The target is a DUF6482 family protein from Dongshaea marina, or possibly one domain of it. The binding site spans a helix and neighboring strands, including the stretch at the C-terminus. The binder is a nanobody, numbered sequentially along its chain.

Target sequence: MQLSQFLNWADHGGHPPCYLMRCAEGLGYALEVEVHHHIEPVIDKKGTPYRFDSLDQAEHFLKKHGIHKAELILSLPYDEMVGEAIQQGEGQQTIPLQF

Starting nanobody: QVQLVESGGGPVEAGGSLRLSCAASGRTGGIASMAWFRQAPGKEREFLSVLAPVLGTTSIADSVKGRFTMSRDPAKITVYLQMNGLKPEDTAVYYCAAANFLSTSRYYQPDIYQDWGQGTQVTVSS

Co-folded model of the target and the binder:
């Protein structure tokens, strides 16, 4: 979803179902949104994923647009995935955020 | 239905160390954050540290930074508070708390935590 579409949805009381994907080392957190039962990236005009340097930065941005909750998505280490794909079934955990 | 039990408190001399433990039981799969608080006589509860699964410690109070360290058991249902360089002003009841969400803006507020332990007394003598 384009960032402009996401902001138009959020700023008009739409309450987009937001996710924050923890990226690889030092790359921060990518903003994602659930649309039609699928989670997809929020992207700029260049197709670059919209990212934050910290959870605090992400919460501040979302709160400014009337969003007070999100799900933080974390990838499990490979050795934990082999025997234990419990919740999302894909080696991911989610942490509910409220702000 | 989460039960939290603190242990490891007791008397200690100034400059000493203690390690507190908090064991969680019951519906622990819903825990998104765990925190340590303390309450000295006649004072309000004071935030010390908060930890989230996989993320580790996400905040620690400035008043104890460098002396106190929060950690967890790799089994993920027990958290610890390592307290070094203890001072008489650290004398308090220490509480473990748990919440079903994490917040970077409200983590220090006791009212966000749904479950609390009974507390463990730490007494630091001169």
């Amino acid at each position: 979803m384009q960032l402009s579409q996401f902001l138009n949805w959020a700023d008009h009381g739409g309450h987009p179902p937001c996710y924050l994907m923890r990226c690889a080392e030092g790359l921060g957190y990518a903003l994602e949104v659930e649309v039609h039962h699928h989670i997809e990236p929020v992207i700029d005009k260049k197709g670059t994923p919209y990212r934050f340097d910290s959870l605090d930065q992400a919460e501040h941005f979302l709160k400014k647009h009337g969003i007070h909750k999100a799900e933080l998505i974390l990838s499990l280490p490979y050795d934990e995935m082999v025997g234990e794909a419990i919740q999302q079934g894909e080696g991911q955990q989610t942490i509910p955020l409220q702000f | 239905q989460v039960q939290l039990v603190e242990s490891g408190g007791g008397p200690v001399e100034a400059g000493g160390s203690l390690r507190l433990s908090c064991a969680a039981s019951g519906r622990t799969g819903g825990i998104a954050s765990m925190a340590w608080f303390r309450q000295a006589p006649g004072k309000e509860r004071e935030f010390l540290s908060v930890l989230a699964p996989v993320l580790g410690t996400t905040s620690i109070a400035d008043s104890v930074k460098g002396r106190f360290t929060m950690s967890r058991d790799p089994a993920k249902i027990t958290v610890y508070l390592q307290m070094n360089g203890l001072k008489p002003e650290d004398t308090a009841v220490y509480y473990c708390a748990a919440a079903n969400f994490l917040s970077t803006s409200r983590y220090y507020q006791p009212d966000i935590y749904q479950d609390w332990g009974q507390g463990t007394q730490v007494t630091v003598s001169s």

All structures and outcomes here are computational predictions, untested by experiment. Each variant is compared with the working design, the best so far, and its substitutions carry forward only where stated.

## Proline and leucine

Q: Binder V54 in CDR2 rests against target L74, while N100 in CDR3 grazes target P96. What do V54P and N100L do?

A: The pair is predicted to diminish binding, with no reliable placement on the target. Proline may distort CDR2, but either substitution could be responsible.

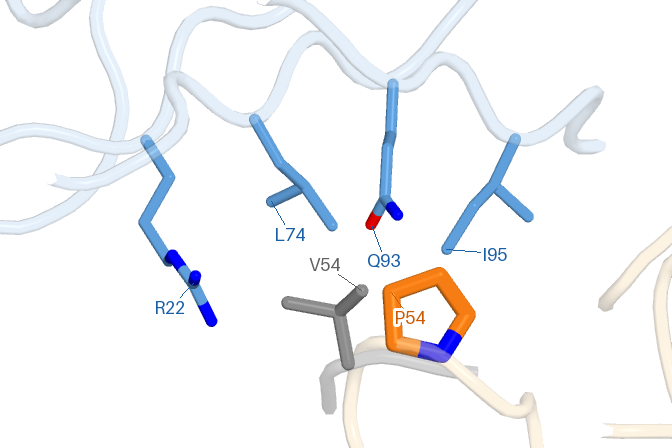
V54P is shown near target R22, L74, Q93 and I95, with the old side chain gray, the new one orange and the target blue. Here and below, any dashes link polar atoms that lie close in one sampled model; only those that persist from model to model count as bonds in the text.

## Changes across CDR2 and CDR3

Q: Binder L102 packs against target L97 and forms backbone hydrogen bonds with P96 and Q98. Binder P53 brushes target L74 and I95, S105 brushes E59, K63 and F99, and R106 brushes Q98. How do P53E, L102F, S105H and R106A fare?

A: This is a far poorer predicted binder, with an uncertain pose. Charge beside hydrophobic residues or a rigid ring at 102 might be the trouble.

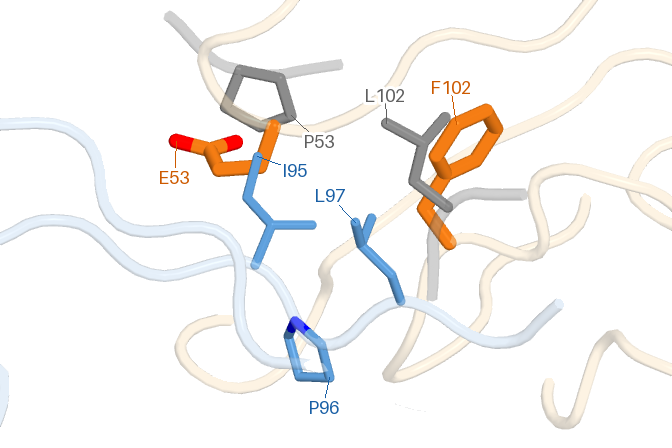
L102F and P53E appear with target I95, P96 and L97.

## Lysine at 102

Q: What if L102K alone replaces the leucine lying against target L97?

A: It is expected to hurt greatly. No convincing complex emerges, probably because lysine brings a charge into a hydrophobic patch.

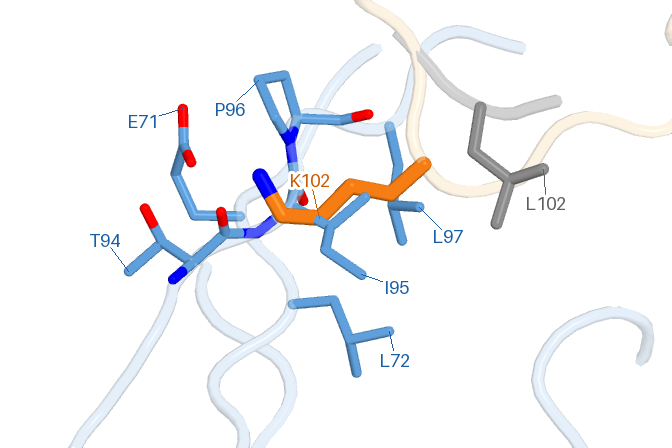
L102K, laid onto the earlier pose, sits near target L72, I95, P96 and L97.

## Around the C-terminal strand

Q: Binder A32 and A52 skim target I95, and A32 also skims P96. Binder S103 hydrogen-bonds to the backbone of target Q98, which R106 grazes. What follows from A32I, A52L, S103A and R106S?

A: The set is computed to be strongly unfavorable, and its pose is unresolved. Losing serine's hydroxyl and crowding the strand are both plausible causes.

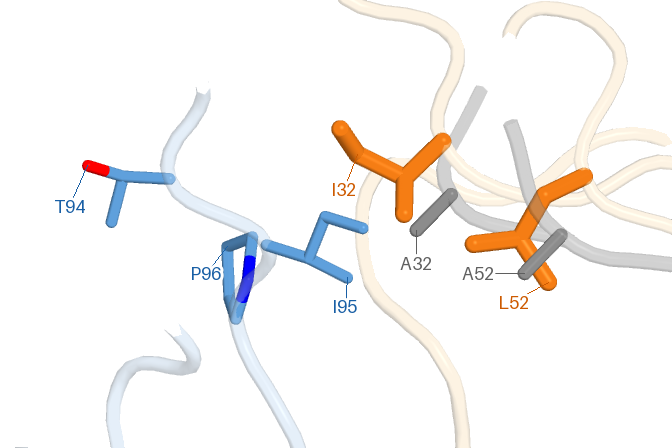
A32I and A52L are drawn beside target T94, I95 and P96.

## Tyrosine at 103

Q: Can S103Y stand in for the serine bonded to target Q98's backbone?

A: It is predicted to diminish binding sharply, leaving no dependable pose. Tyrosine's hydroxyl sits much farther out, and its ring probably lacks room.

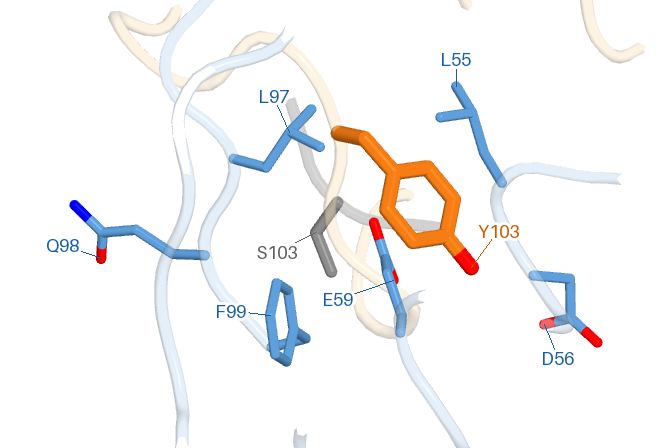
S103Y is overlaid on the earlier pose among target L55, D56, E59 and L97 to F99.

## Tyrosine at 106

Q: Binder R106 only just reaches target Q98. What does R106Y do?

A: The substitution is expected to hurt, and the nanobody's placement becomes uncertain. So faint an original contact does not explain the result.

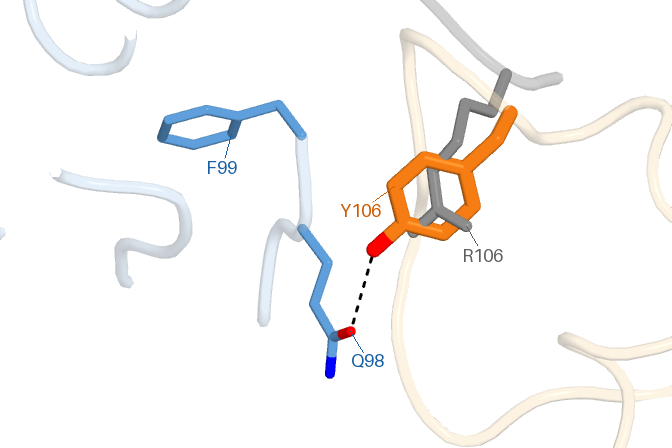
R106Y is shown with target Q98 and F99.

## A pair of serines

Q: What happens when V54S and N100S replace the binder residues lying against target L74 and brushing P96?

A: The result is a poorer predicted binder. S54 hydrogen-bonds to target Q93, S100 still brushes P96, and binder R106 now meets target F99. The new bond may not repay the lost hydrophobic contact, though N100S could also contribute.

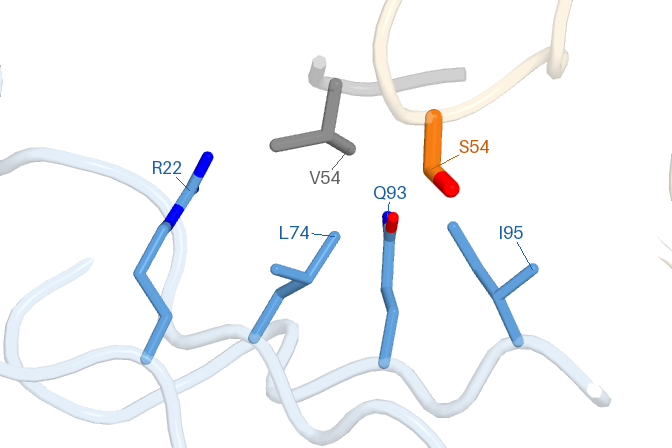
V54S appears near target R22, L74, Q93 and I95.

## Glycine and isoleucine

Q: Binder L55 nestles against target L72, L74 and I95. Binder T104 contacts target L55, D56 and E59, hydrogen-bonding to E59 through side chain and backbone. How do L55G and T104I fare?

A: Together they are computed to be unfavorable, with no settled pose. Glycine removes a hydrophobic side chain and isoleucine removes a hydroxyl, so either loss could matter.

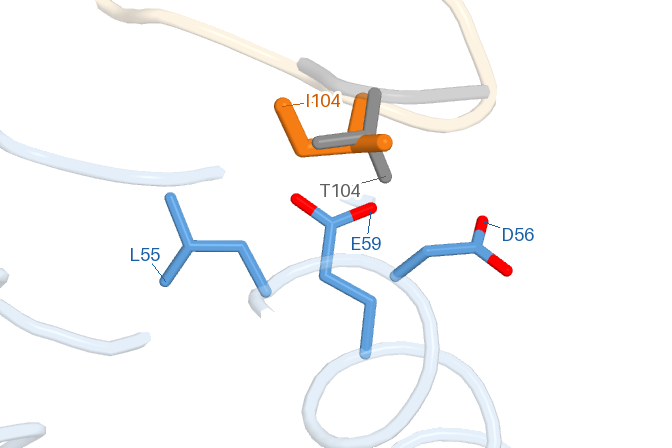
T104I is drawn against target L55, D56 and E59.

## Phenylalanine in CDR1

Q: Binder G29 has no lasting contact with the target. What does G29F do?

A: It is expected to hurt badly, and no trustworthy pose remains. Contacts offer no explanation, but the loop may need glycine's flexibility.

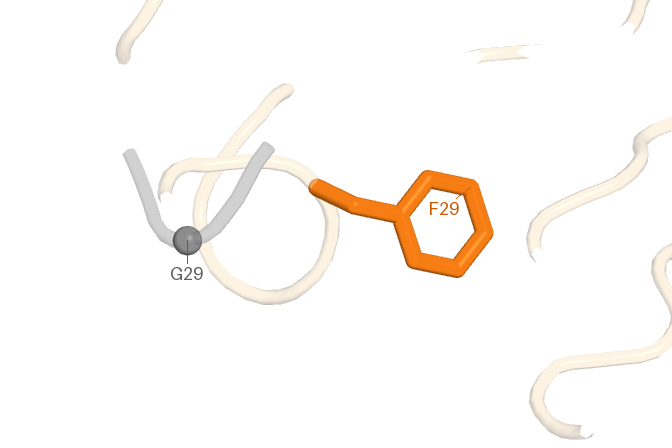
G29F is laid onto the earlier pose, with no target residue close enough to draw.

## Hydroxyls in CDR2

Q: Binder V54 and L55 together cover target L72, L74 and I95. What comes of V54S and L55T?

A: This variant is a much poorer predicted binder and cannot be placed reliably. Small polar side chains likely make a poor cover for this greasy surface.

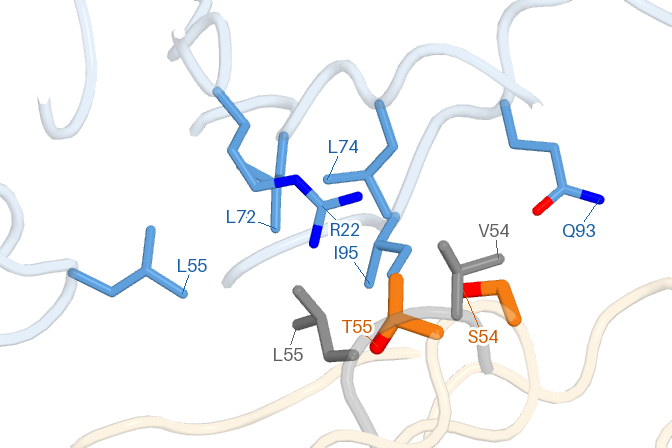
L55T and V54S, overlaid on the earlier pose, lie near target L72, L74, Q93 and I95.

## Valine and methionine

Q: Binder A99 makes no steady target contact, while L102 lies on target L97. What about A99V with L102M?

A: The pair is predicted to boost binding and becomes the working design. M102 keeps the backbone bonds and L97 contact while also reaching target L72 and I95. Binder V54 takes over from binder L55 against target I95, and R106 settles on target F99. Methionine's flexible, nonpolar chain plausibly fills the patch better, although V99, still without steady contact, may help indirectly.

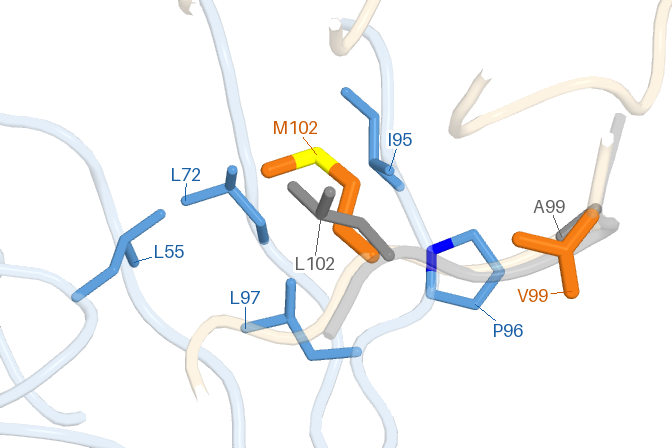
L102M and A99V are shown with target L55, L72 and I95 to L97.

## Changes in all three loops

Q: Binder S33 and G56 lack steady target contacts, V54 rests on target I95, and N100 grazes P96. How do S33M, V54A, G56N and N100H fare?

A: They are computed to be favorable, and all carry forward. A54 keeps the I95 contact, H100 brushes P96 and Q98, and M33 and N56 form no lasting contacts. These small differences do not explain the gain.

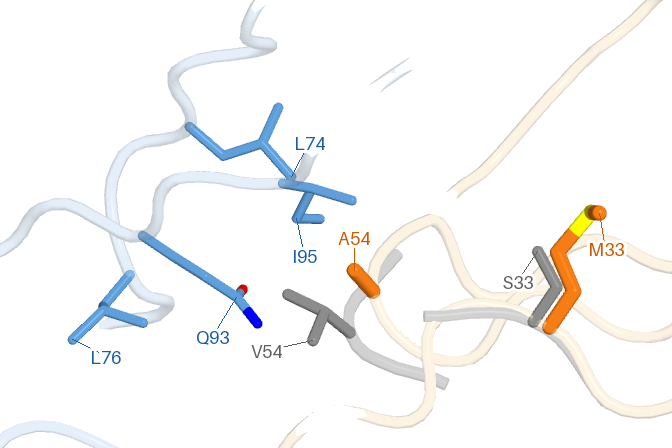
V54A and S33M appear with target L74, L76, Q93 and I95.

## Asparagines and leucines

Q: Binder M33 and P53 have no steady target contact, and H100 skims target P96 and Q98. T104 sits on the helix, now hydrogen-bonding to both D56 and E59. What do M33N, P53L, H100N and T104L do?

A: They are predicted to diminish binding greatly. L104 keeps the packing and backbone bond but loses the side-chain bonds, while binder S105 gains one to target E59. N100 brushes only P96, and N33 and L53 make no steady contact. The lost bonds or altered loop shapes might be responsible.

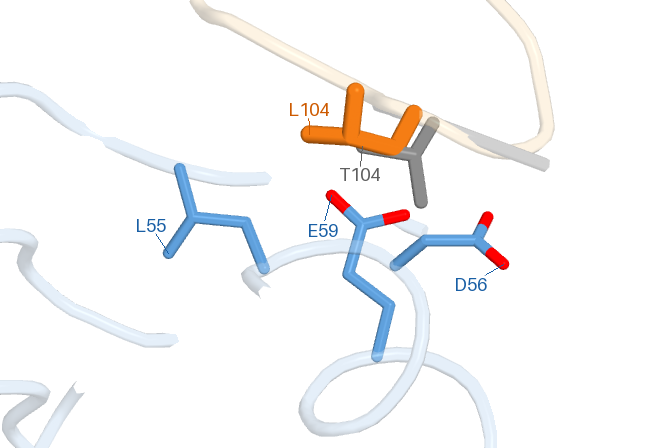
T104L is drawn beside target L55, D56 and E59.

## Tyrosine at 105

Q: Binder S105 hydrogen-bonds through its backbone to target E59. What does S105Y do?

A: It is expected to hurt. Y105 leans on target E59, H60 and F99 and hydrogen-bonds to K63, but the backbone bond disappears. The ring may push the loop out of position.

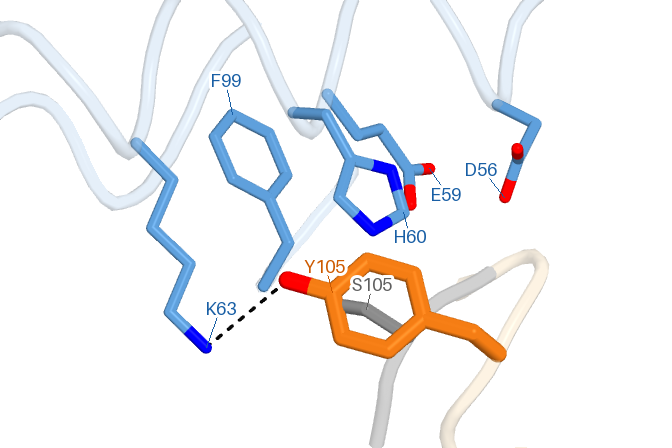
S105Y is shown among target D56, E59, H60, K63 and F99.

## Tryptophan at 104

Q: Binder T104 touches target L55, D56 and E59 and hydrogen-bonds to both acids. How does T104W fare?

A: It yields a better predicted binder, the new working design. W104 packs against target L55 and D56 and keeps the backbone bond to E59. Threonine's side-chain bonds go, so they are evidently dispensable, while binder S103 bonds to E59, and S105 to E59 and K63. The broad ring may seat the loop so that these serines reach the helix.

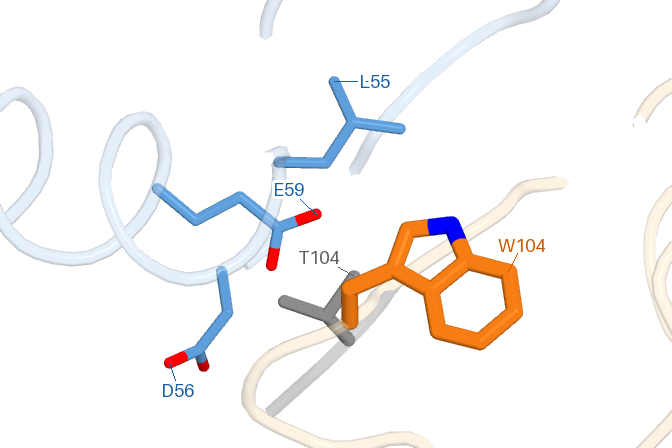
T104W appears against target L55, D56 and E59.

## Arginine at 103

Q: Binder S103 now bridges target E59 and the Q98 backbone. What happens with S103R?

A: The substitution is computed to be highly unfavorable, with no credible pose. Despite the nearby acid, arginine is probably too large, as tyrosine seemed to be.

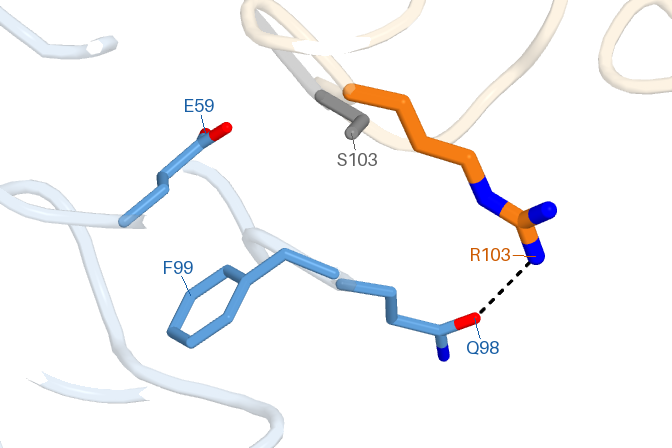
S103R is drawn with target E59, Q98 and F99.

## Rings and a leucine

Q: Binder A32 grazes target I95, binder L55 rests on L74, F101 on P96 and Q98, and R106 on F99. What do A32L, L55P, F101W and R106Y do?

A: They are expected to hurt severely, and the pose is lost. R106Y was unfavorable alone in an earlier background, and the others may add crowding or loop strain.

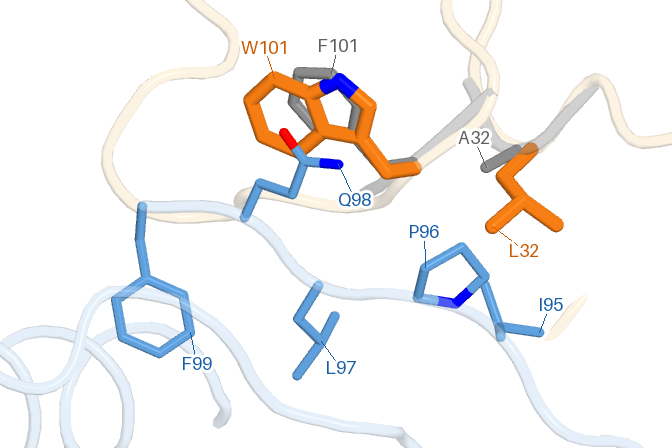
F101W and A32L are laid onto the earlier pose beside target I95 to F99.

## What the target wants

The best design carries S33M, V54A, G56N, A99V, N100H, L102M and T104W. It is a far better predicted binder than the start, with a confidently modelled interface.

Final nanobody: QVQLVESGGGPVEAGGSLRLSCAASGRTGGIAMMAWFRQAPGKEREFLSVLAPALNTTSIADSVKGRFTMSRDPAKITVYLQMNGLKPEDTAVYYCAAVHFMSWSRYYQPDIYQDWGQGTQVTVSS

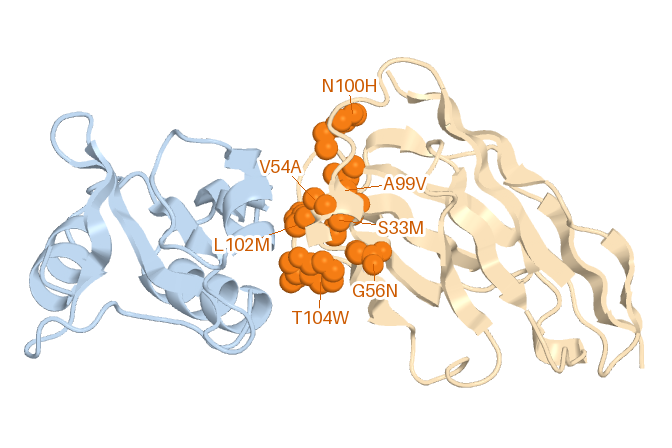
The final complex shows the target pale blue, the binder pale orange and the changed side chains as orange spheres.

The predictions favor a CDR3 that grips both the target's C-terminal strand and its helix. Along the strand, binder F101 covers P96 and Q98, while M102 bonds to their backbone and offers a flexible hydrophobic chain to L72, I95 and L97. Binder R106 rests on target F99, and binder L55 adds nonpolar contact with target L74.

At the helix, they favor tryptophan at binder 104 against target L55 and D56, flanked by serines at 103 and 105 that hydrogen-bond to E59 and, respectively, the Q98 backbone and K63. They argue against lysine at binder 102, bulk at 103 or 105, tyrosine at 106, phenylalanine at 29, and polar residues at 54 and 55 together.